# Shaping a nanobody for a plant RNA cyclase-like protein

The target is the probable RNA 3'-terminal phosphate cyclase-like protein of Arabidopsis thaliana, and the binder is a nanobody (VHH).

Target sequence: MVMMKKMKGSQSFRQRLLLSTLSSTPISIDEIRADETIPGLRPHEVNLLRLLEIVTDDAVVDINETGTRLKYKPGTIVGGKNLVHSCSLSRSIGYYLEPLLLLGLFGKKPLSIRLKGITNDPRDASVDTFRSTTLNIIKRFGVPAEDLELKIEARGVAPNGGGEVLLTVPNIKTLSAVHWVEEGMVKKIRGTTFSTRVTSDFEHSMRFAARGIFNNLLPDVHIFQDHRAGAQAGKSPGYGISLAAETTTGCFISADTTVSCERPDETGELDVEKKERSPAEDTGVEVASWLLQEIEKGGVVDSTHQGLLFLLCALSEQDVSKVRVGTLSPYAVETLRNIKEFLGVKFAIKPDPLTGTVILKCTGSGLINLSRKLS

Starting nanobody: EVQLVESGGGLVQPGRSLTLSCAASGFTFSSYAYGWYRQAPGKQRELVAAIAGGSTIYADSVKGRFTISRDNAKNSIYLQMNSLRPEDTALYYCARGRKYFVTYFDYWGQGTQVTVSS

Modelled complex:
């Protein structure tokens, strides 16, 4: 019975580990960047494996000396309180939050974990987007709202981070199937600007520019400032803006970005490319415009949340879920492949050319949290 | 080239019904939201009803009496007006707006007159 699923390459590393763990499927991955100048696993990928060792019992991780081969035997998801993990600075905390949210739902105990690192970076969804949008998507699948929470204790941006969040995730028995096809109409826009180790005037400029776009579209727009000082400001200067639209049917659509001078690349080396400072006004316009583009694509989630939506549908009870999304992103398509590979769940995909959206349907795998037992 | 053409207005007695139609052409119908506005003599134009996707909004003065709908195959928007009152007398406009937003419209039809009197 202990057959390892054999795979190659570096693609989908985060999802392969997530699905391996949720399905109790051992995996063997070969040829991880084997022909690149710097071969093998990246610092954030190794760091994800360490996080899995913190939140599970009896996981076995075997990495060869060059990092080009991984054998992973998943452990039992335990969760627990008073956990702390320092995330690699080569990616943001958001890289780790995505799998951790799903793993925490299927743990023996509720999860309470403190994550340290970069809270805001354009390469991953920001902690603001997780709080405003991602958690609300998860709650739609029957997860108790009051026990699913993300608190931003300190902010940190590239290159040196210094941010910190506290994540709490309830353990559940099953996820509910959903019928979620109506986008509704945008009724309000909420946002957060932040600044660390720079003048808070950048936040005012971003907020003013974004409001200038939205005031012509709807009256209910509020963008809050979150200037951080001292220990809560992290170790690097930066600023950014996160925006979310809420619809009349309870959909959330989001966009965000962060401005900093330098970022670690995936190998941990700084990108030394000289960057001209972007005016904060341009940043506000950019994110507001991006939000409008995501809204206009249609669907019940933005393009960056399509993968999570499909994972939730596929993990849910053995009943039909039906969801509407806009044009499928490359990440969403890869997610559908991984779901089929690990869970055996196939999605029926039906384009709706009159609306420019796509309907997806599946019967969930019926994942049951057997470790939870006593509820 | 964008066209919104209203029809179906007329003179009716109080308590009767009318159906307004709006034919849209010159653009991709599904890319927009639609609404009906009305303007009574001496008053500002006011939103009557709006539709985006499957969602609708109604002015308080017409809730329960008016129904907005659309037919994507015919590129048309409708306003079913029941239990008409003299205060519903107005020039009724079909309008087009940004998809999923119903508060600000960028194109308007010519209007069709509805007169409710004994």
């Amino acid at each position: 019975m202990v057959m390892m699923k054999k795979m190659k390459g570096s693609q989908s590393f985060r999802q392969r580990l997530l699905l391996s763990t949720l399905s109790s499927t051992p995996i063997s991955i070969d040829e991880i960047r084997a022909d690149e100048t710097i071969p093998g696993l990246r610092p954030h990928e190794v760091n994800l494996l360490r996080l899995l060792e913190i939140v599970t019992d009896d996981a076995v991780v075997d990495i060869n000396e060059t990092g080009t081969r991984l054998k992973y035997k998943p452990g039992t998801i335990v969760g627990g309180k008073n956990l702390v993990h320092s995330c690699s600075l080569s990616r943001s905390i958001g890289y780790y939050l995505e799998p951790l949210l799903l793993l925490g739902l299927f743990g023996k105990k509720p999860l309470s974990i403190r994550l340290k690192g970069i809270t805001n970076d354009p390469r991953d969804a920001s902690v603001d987007t997780f709080r405003s949008t991602t958690l609300n998507i998860i709650k739609r699948f029957g997860v108790p709202a009051e026990d699913l929470e993300l608190k931003i204790e300190a902010r940190g941006v590239a290159p040196n981070g210094g941010g910190e969040v506290l994540l709490t995730v309830p353990n559940i028995k099953t996820l509910s199937a959903v019928h979620w096809v109506e986008e509704g109409m945008v009724k309000k826009i909420r946002g957060t600007t932040f600044s660390t180790r720079v003048t808070s005037d950048f936040e005012h400029s971003m907020r003013f520019a974004a409001r200038g776009i939205f005031n012509n579209l709807l009256p209910d727009v509020h963008i809050f400032q979150d200037h951080r000082a001292g220990a809560q400001a992290g170790k690097s200067p930066g600023y950014g803006i996160s925006l979310a639209a809420e619809t009349t049917t309870g959909c959330f659509i989001s966009a965000d970005t962060t401005v900093s001078c330098e970022r670690p690349d995936e190998t941990g080396e700084l990108d030394v490319e000289k960057k001209e400072r972007s005016p904060a006004e341009d940043t506000g316009v950019e994110v507001a415009s991006w939000l409008l583009q995501e809204i206009e694509k249609g669907g019940v989630v933005d393009s960056t949340h399509q993968g999570l939506l499909f994972l939730l549908c596929a993990l849910s009870e053995q009943d039909v879920s039906k969801v509407r999304v806009g044009t499928l992103s490359p990440y969403a398509v890869e997610t559908l492949r991984n779901i089929k590979e690990f869970l055996g769940v196939k999605f029926a995909i039906k384009p709706d050319p009159l609306t420019g959206t796509v309907i997806l349907k599946c019967t969930g795998s019926g994942l049951i949290n057997l470790s939870r037992k006593l509820s | 080239e964008v066209q919104l053409v209203e029809s179906g207005g007329g003179l009716v007695q109080p308590g009767r019904s009318l159906t307004l139609s709006c034919a849209a052409s010159g653009f991709t119908f599904s890319s927009y939201a639609y609404g009906w506005y009305r303007q009574a003599p001496g008053k500002q134009r006011e939103l009557v009803a709006a539709i985006a996707g499957g969602s609708t909004i109604y002015a308080d003065s017409v809730k329960g009496r008016f129904t907005i709908s659309r037919d994507n195959a015919k590129n048309s928007i409708y306003l079913q007006m029941n239990s008409l009152r003299p205060e519903d007398t107005a020039l009724y406009y079909c309008a087009r707006g940004r998809k999923y937003f119903v508060t600000y419209f960028d194109y308007w039809g010519q209007g069709t007159q509805v007169t409710v009197s004994s």

The site combines a target loop running from E182 to V186, helical residues including L217, L292, I295 and E296, and loop residues such as P219, T248 and L354. Numbering is sequential along each chain, with no antibody scheme applied.

Initially, the nanobody's CDR3 supplies most of the interface, from R98 to Y104. In CDR2, A52, S55 and I57 gather around target M185. All structures and outcomes here come from computational prediction, and none has been measured.

## 1. What do A33S and A52S do together?

Prediction: The modelled interface improves greatly, and this becomes the working design.

Each mutation adds a hydroxyl to a small side chain. Binder position 52 in CDR2 rests against target M185 as either alanine or serine, while position 33 in CDR1 has no consistent target contact. These contacts do not explain the gain, and neither mutation can take sole credit.

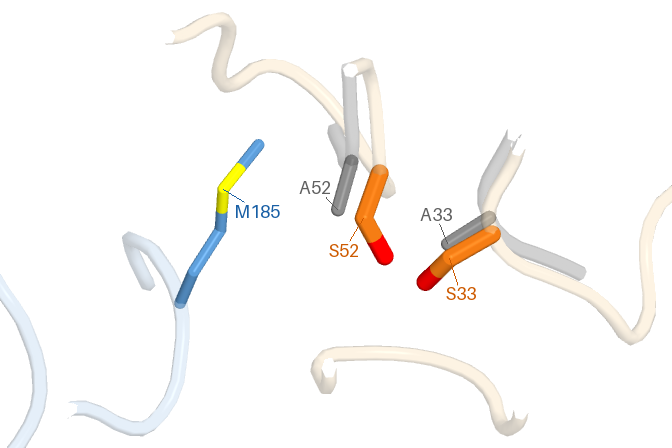
A52S and A33S with target M185, showing old side chains in gray, new ones in orange and the target in blue. In every panel, a dashed line is a polar contact in that particular model; the discussion ignores those that don't recur across predictions.

## 2. How does I57Y fare in CDR2?

Prediction: The design ranks far lower, so I57 stays.

Tyrosine meets target M185, as isoleucine does, but binder S52 loses its contact with that methionine. Binder T103 also leaves target L218 and P219, while gaining a hydrogen bond to the L217 backbone. The rigid aromatic ring may be too bulky here, shifting the fit of other residues.

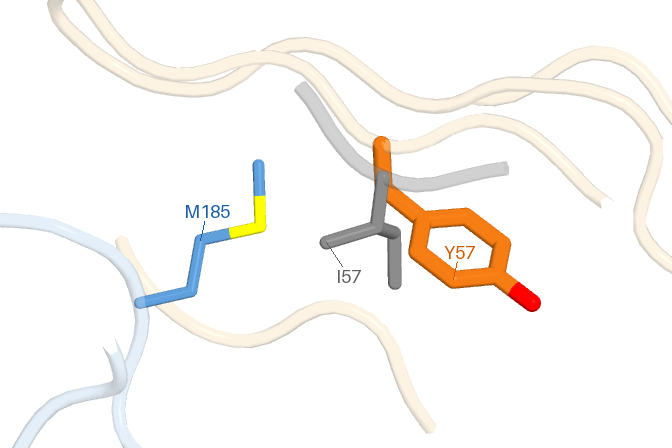
I57Y beside target M185.

## 3. What follows from S30N, T103N and F105M?

Prediction: Predicted binding is about the same, and the working design is unchanged.

In CDR1, S30 only grazes target L354, whereas the amide of N30 hydrogen-bonds to its backbone. In CDR3, N103 keeps threonine's contacts with target L218 and P219, and position 105 has no regular partner on the target. Binder A50 gains contact with target M185, and binder S55 a hydrogen bond to target E182. Extra contacts need not add up to a better interface.

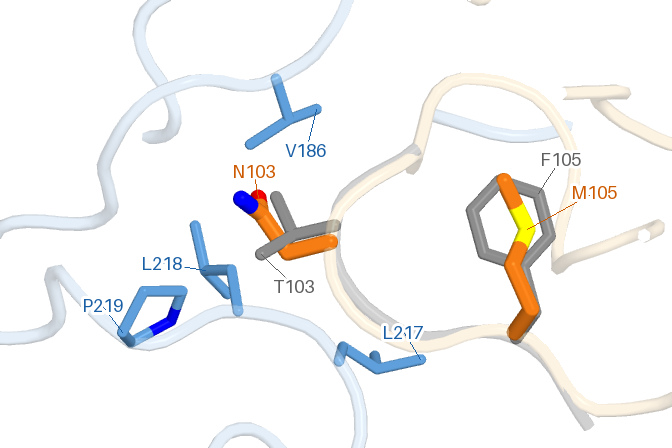
T103N and F105M with target V186, L217, L218 and P219.

## 4. What happens with S33A, G97D and T103R?

Prediction: The modelled interface deteriorates sharply, and all three mutations are dropped.

Binder T103 lies against target L218 and P219, but arginine retains only P219. Binder S55 also loses target M185. Positions 33 and 97 have no lasting target contact before or after. A long, charged side chain may suit this nonpolar patch poorly, or replacing the flexible G97 may strain CDR3, but the effects cannot be separated.

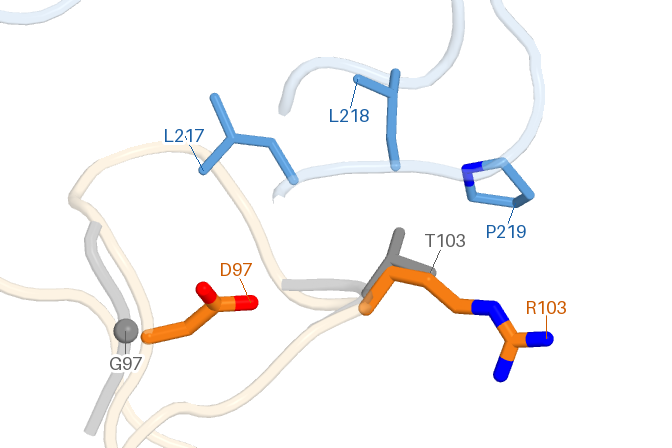
T103R and G97D with target L217, L218 and P219.

## 5. Where do S33A, Y34M and I57M lead?

Prediction: The design ranks about level with the working design and is not kept.

Methionine at binder position 57 preserves the nonpolar contact with target M185, although binder S52 loses its own. Neither CDR1 position, 33 or 34, steadily engages the target. In this combination, a flexible chain at 57 seems easier to accommodate than the tyrosine ring of design 2.

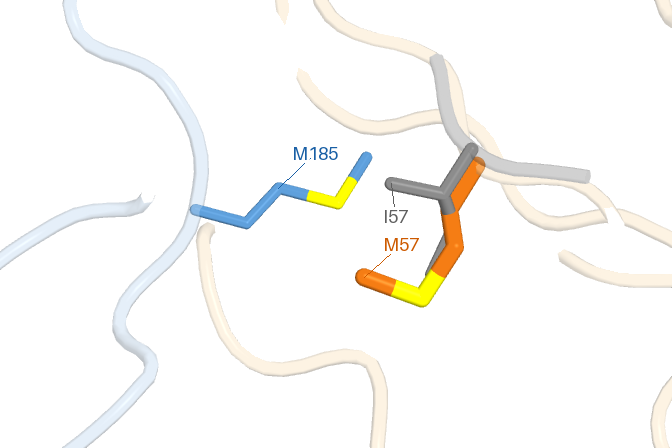
I57M next to target M185.

## 6. What is the effect of S33A and S55A?

Prediction: The modelled interaction gets weaker, so both serines remain.

In CDR2, S55 hydrogen-bonds to the backbone of target G184. Alanine still touches G184 and M185 but has no hydroxyl to make that bond. Binder Y104 also loses target P219. The missing bond is a plausible cause, though S33A could contribute indirectly.

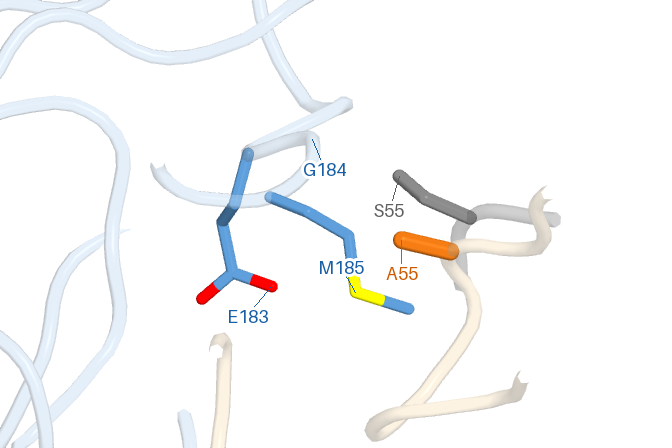
S55A with target E183, G184 and M185.

## 7. How do S30N, F105M and Y107V combine?

Prediction: This design ranks slightly higher and becomes the working design.

Binder N30 brushes target P353 as well as L354, while CDR3 positions 105 and 107 still lack consistent target contacts. Elsewhere, binder A50 gains contact with target M185 as binder S55 loses it, and binder T103 trades its contact with target L218 for a hydrogen bond to the L217 backbone. The small gain may reflect loops settling differently, with no single mutation clearly responsible.

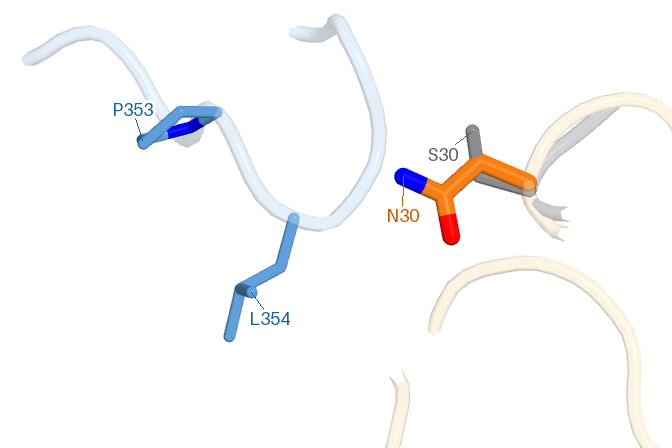
S30N near target P353 and L354.

## 8. What comes of I57M with T103D?

Prediction: The modelled interface is essentially as good as before, and the pair is set aside.

Binder M57 reaches target T248 in addition to M185. D103 touches target L218 and P219 but lacks threonine's hydrogen bond to the L217 backbone. Binder N72 also loses a hydrogen bond to the backbone of target L354. Gains and losses may cancel, or each may simply be small.

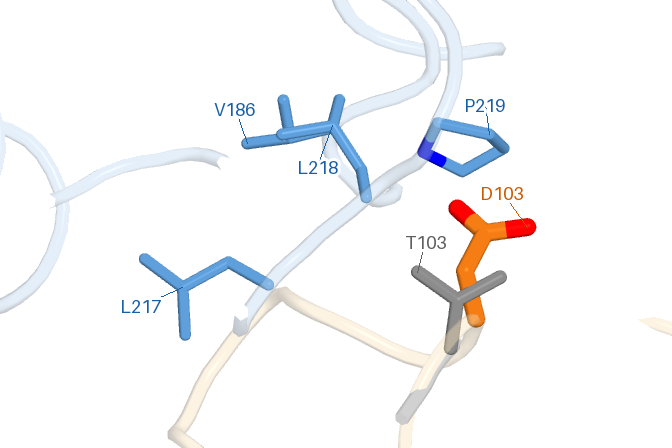
T103D with target V186, L217, L218 and P219.

## 9. What about N30S, S33A and I57V?

Prediction: Little changes in predicted binding, so the working design stands.

The smaller V57 still reaches target M185. Binder S30 gives up the faint contacts with target P353 and L354, and position 33 remains without a partner. Binder K99 exchanges its hydrogen bond to the target T355 backbone for contact with E296, while binder S55 gains a bond to target E183. Position 57 appears to tolerate several nonaromatic, hydrophobic side chains.

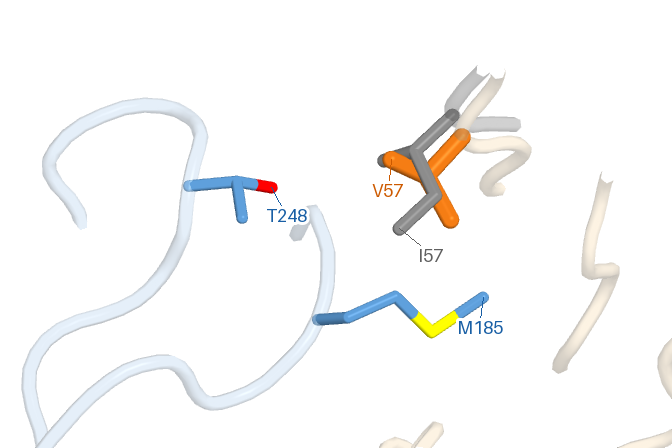
I57V with target M185 and T248.

## 10. What does S55R do on its own?

Prediction: The mutation is computed to be unfavorable, and S55 stays.

Serine hydrogen-bonds to the backbone of target E183 and G184. Arginine still touches both residues but replaces those bonds with a salt bridge to E183 and a hydrogen bond to the target I295 backbone. Meanwhile, binder I57, N72 and R98 lose their links to target M185, L354 and L292, respectively. Making room for arginine probably costs more than the charge pair returns.

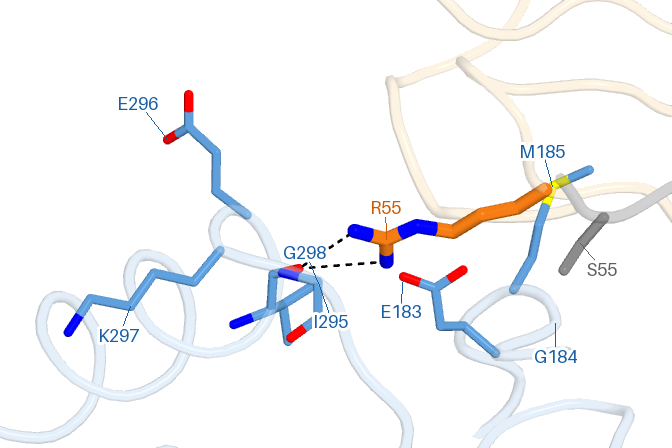
S55R with target E183 to M185 and I295 to G298.

## 11. How does the interface respond to S33A and M105L?

Prediction: Predicted binding is slightly weaker, and neither mutation is kept.

Neither binder position holds a steady target contact, before or after. Binder K99 does lose its hydrogen bond to the backbone of target T355. A subtle shift in CDR3 is possible, but the contacts do not show which mutation is responsible.

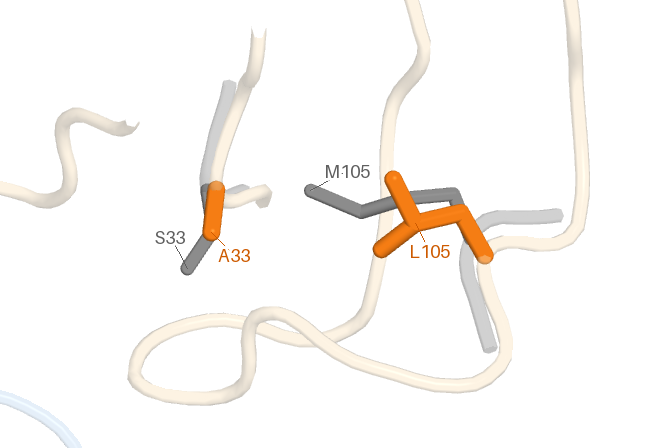
S33A and M105L, with no target residue close enough to be drawn.

## 12. What results from N30S, S33A and S52T?

Prediction: The design ranks lower and is discarded.

In the working design, S52 only skims target M185, and threonine, with its extra methyl group, makes fuller contact. However, binder position 30 loses its light touch on target P353 and L354, and binder N72 loses its bond to the L354 backbone. Design 9 carries N30S and S33A without a net penalty, so the branched T52 is a suspect, although it is never tested alone.

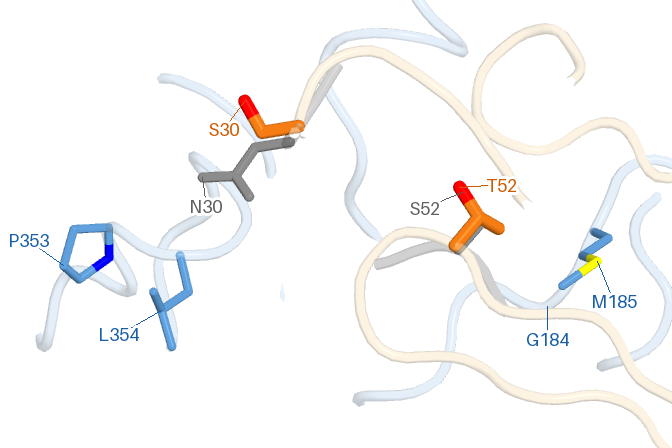
S52T and N30S with target G184, M185, P353 and L354.

## 13. How do Y34M and I57M fare as a pair?

Prediction: The modelled interaction gets stronger, and both mutations enter the working design.

Binder M57 spans target M185 and T248, where isoleucine contacts only M185. Position 34 still has no stable target contact. Binder S55 adds a hydrogen bond to target E183, while binder A50 and N72 lose their links to target M185 and L354.

Methionine's reach may help, but design 8 also reaches T248 without improving. Design 5 contains this same pair with no gain, alongside S33A and on an earlier working design, so the benefit seems to depend on context.

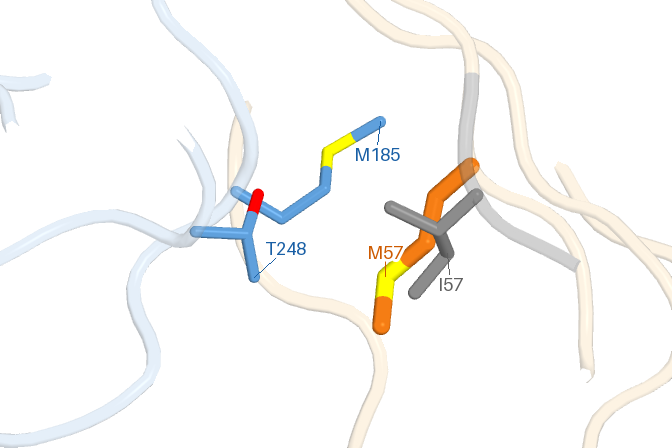
I57M with target M185 and T248.

## 14. What do S55Y and R98Y change?

Prediction: The design ranks far lower and is not carried forward.

Beforehand, binder S55 hydrogen-bonds to target E183 and G184, and R98 in CDR3 lies along target L217 and L292. The mutant cannot be placed reliably on the target, so its contacts are unknown. Crowding at position 55 would fit the S55R result, but R98Y could equally be responsible.

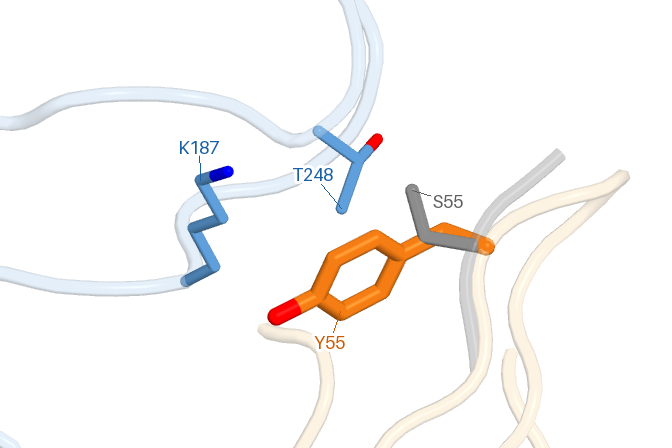
S55Y with target K187 and T248, with the old binder laid onto the new pose.

## The final design

Design 13 is the best overall. It carries S30N, A33S, Y34M, A52S, I57M, F105M and Y107V, ranks far above the start, and has a confidently predicted interface.

Final nanobody: EVQLVESGGGLVQPGRSLTLSCAASGFTFNSYSMGWYRQAPGKQRELVAAISGGSTMYADSVKGRFTISRDNAKNSIYLQMNSLRPEDTALYYCARGRKYFVTYMDVWGQGTQVTVSS

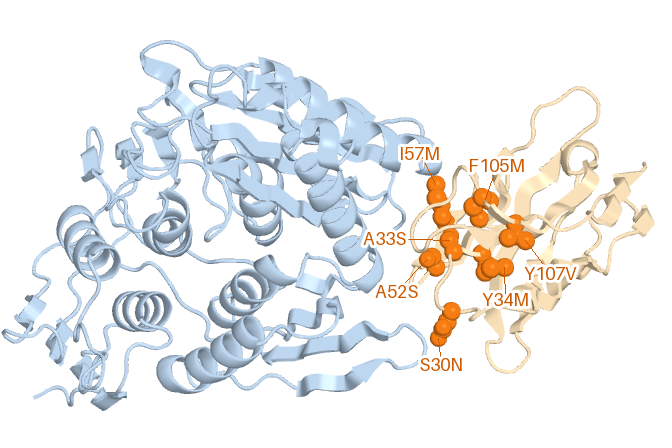
The final complex, with the target in pale blue, the binder in pale orange and side chains that differ from the start as orange spheres.

## What this target wants from a binder

The predictions favor an aromatic CDR3 core. Binder F101 sits among target V186, L217, L292 and I295, and binder Y104 covers target N215 to P219. Binder Y100 hydrogen-bonds to target E183 and pairs backbone to backbone with V186. These aromatics are never mutated, so their importance is inferred from contacts. Around them, binder R98 lies on target leucines, V102 meets target M185, and K99 and T103 bond to the target backbone.

In CDR2, the predictions favor serine at 52, a small hydrogen-bonding serine at 55, and a nonaromatic hydrophobic residue at 57, with methionine in the best combination. Serine at 33 also looks worth keeping, since no design that reverts it improves.

They disfavor tyrosine at 57 and arginine at 55, each tested alone. Alanine or tyrosine at 55, threonine at 52, aspartate at 97, tyrosine at 98 and arginine at 103 also warrant caution, though each appears only alongside other mutations.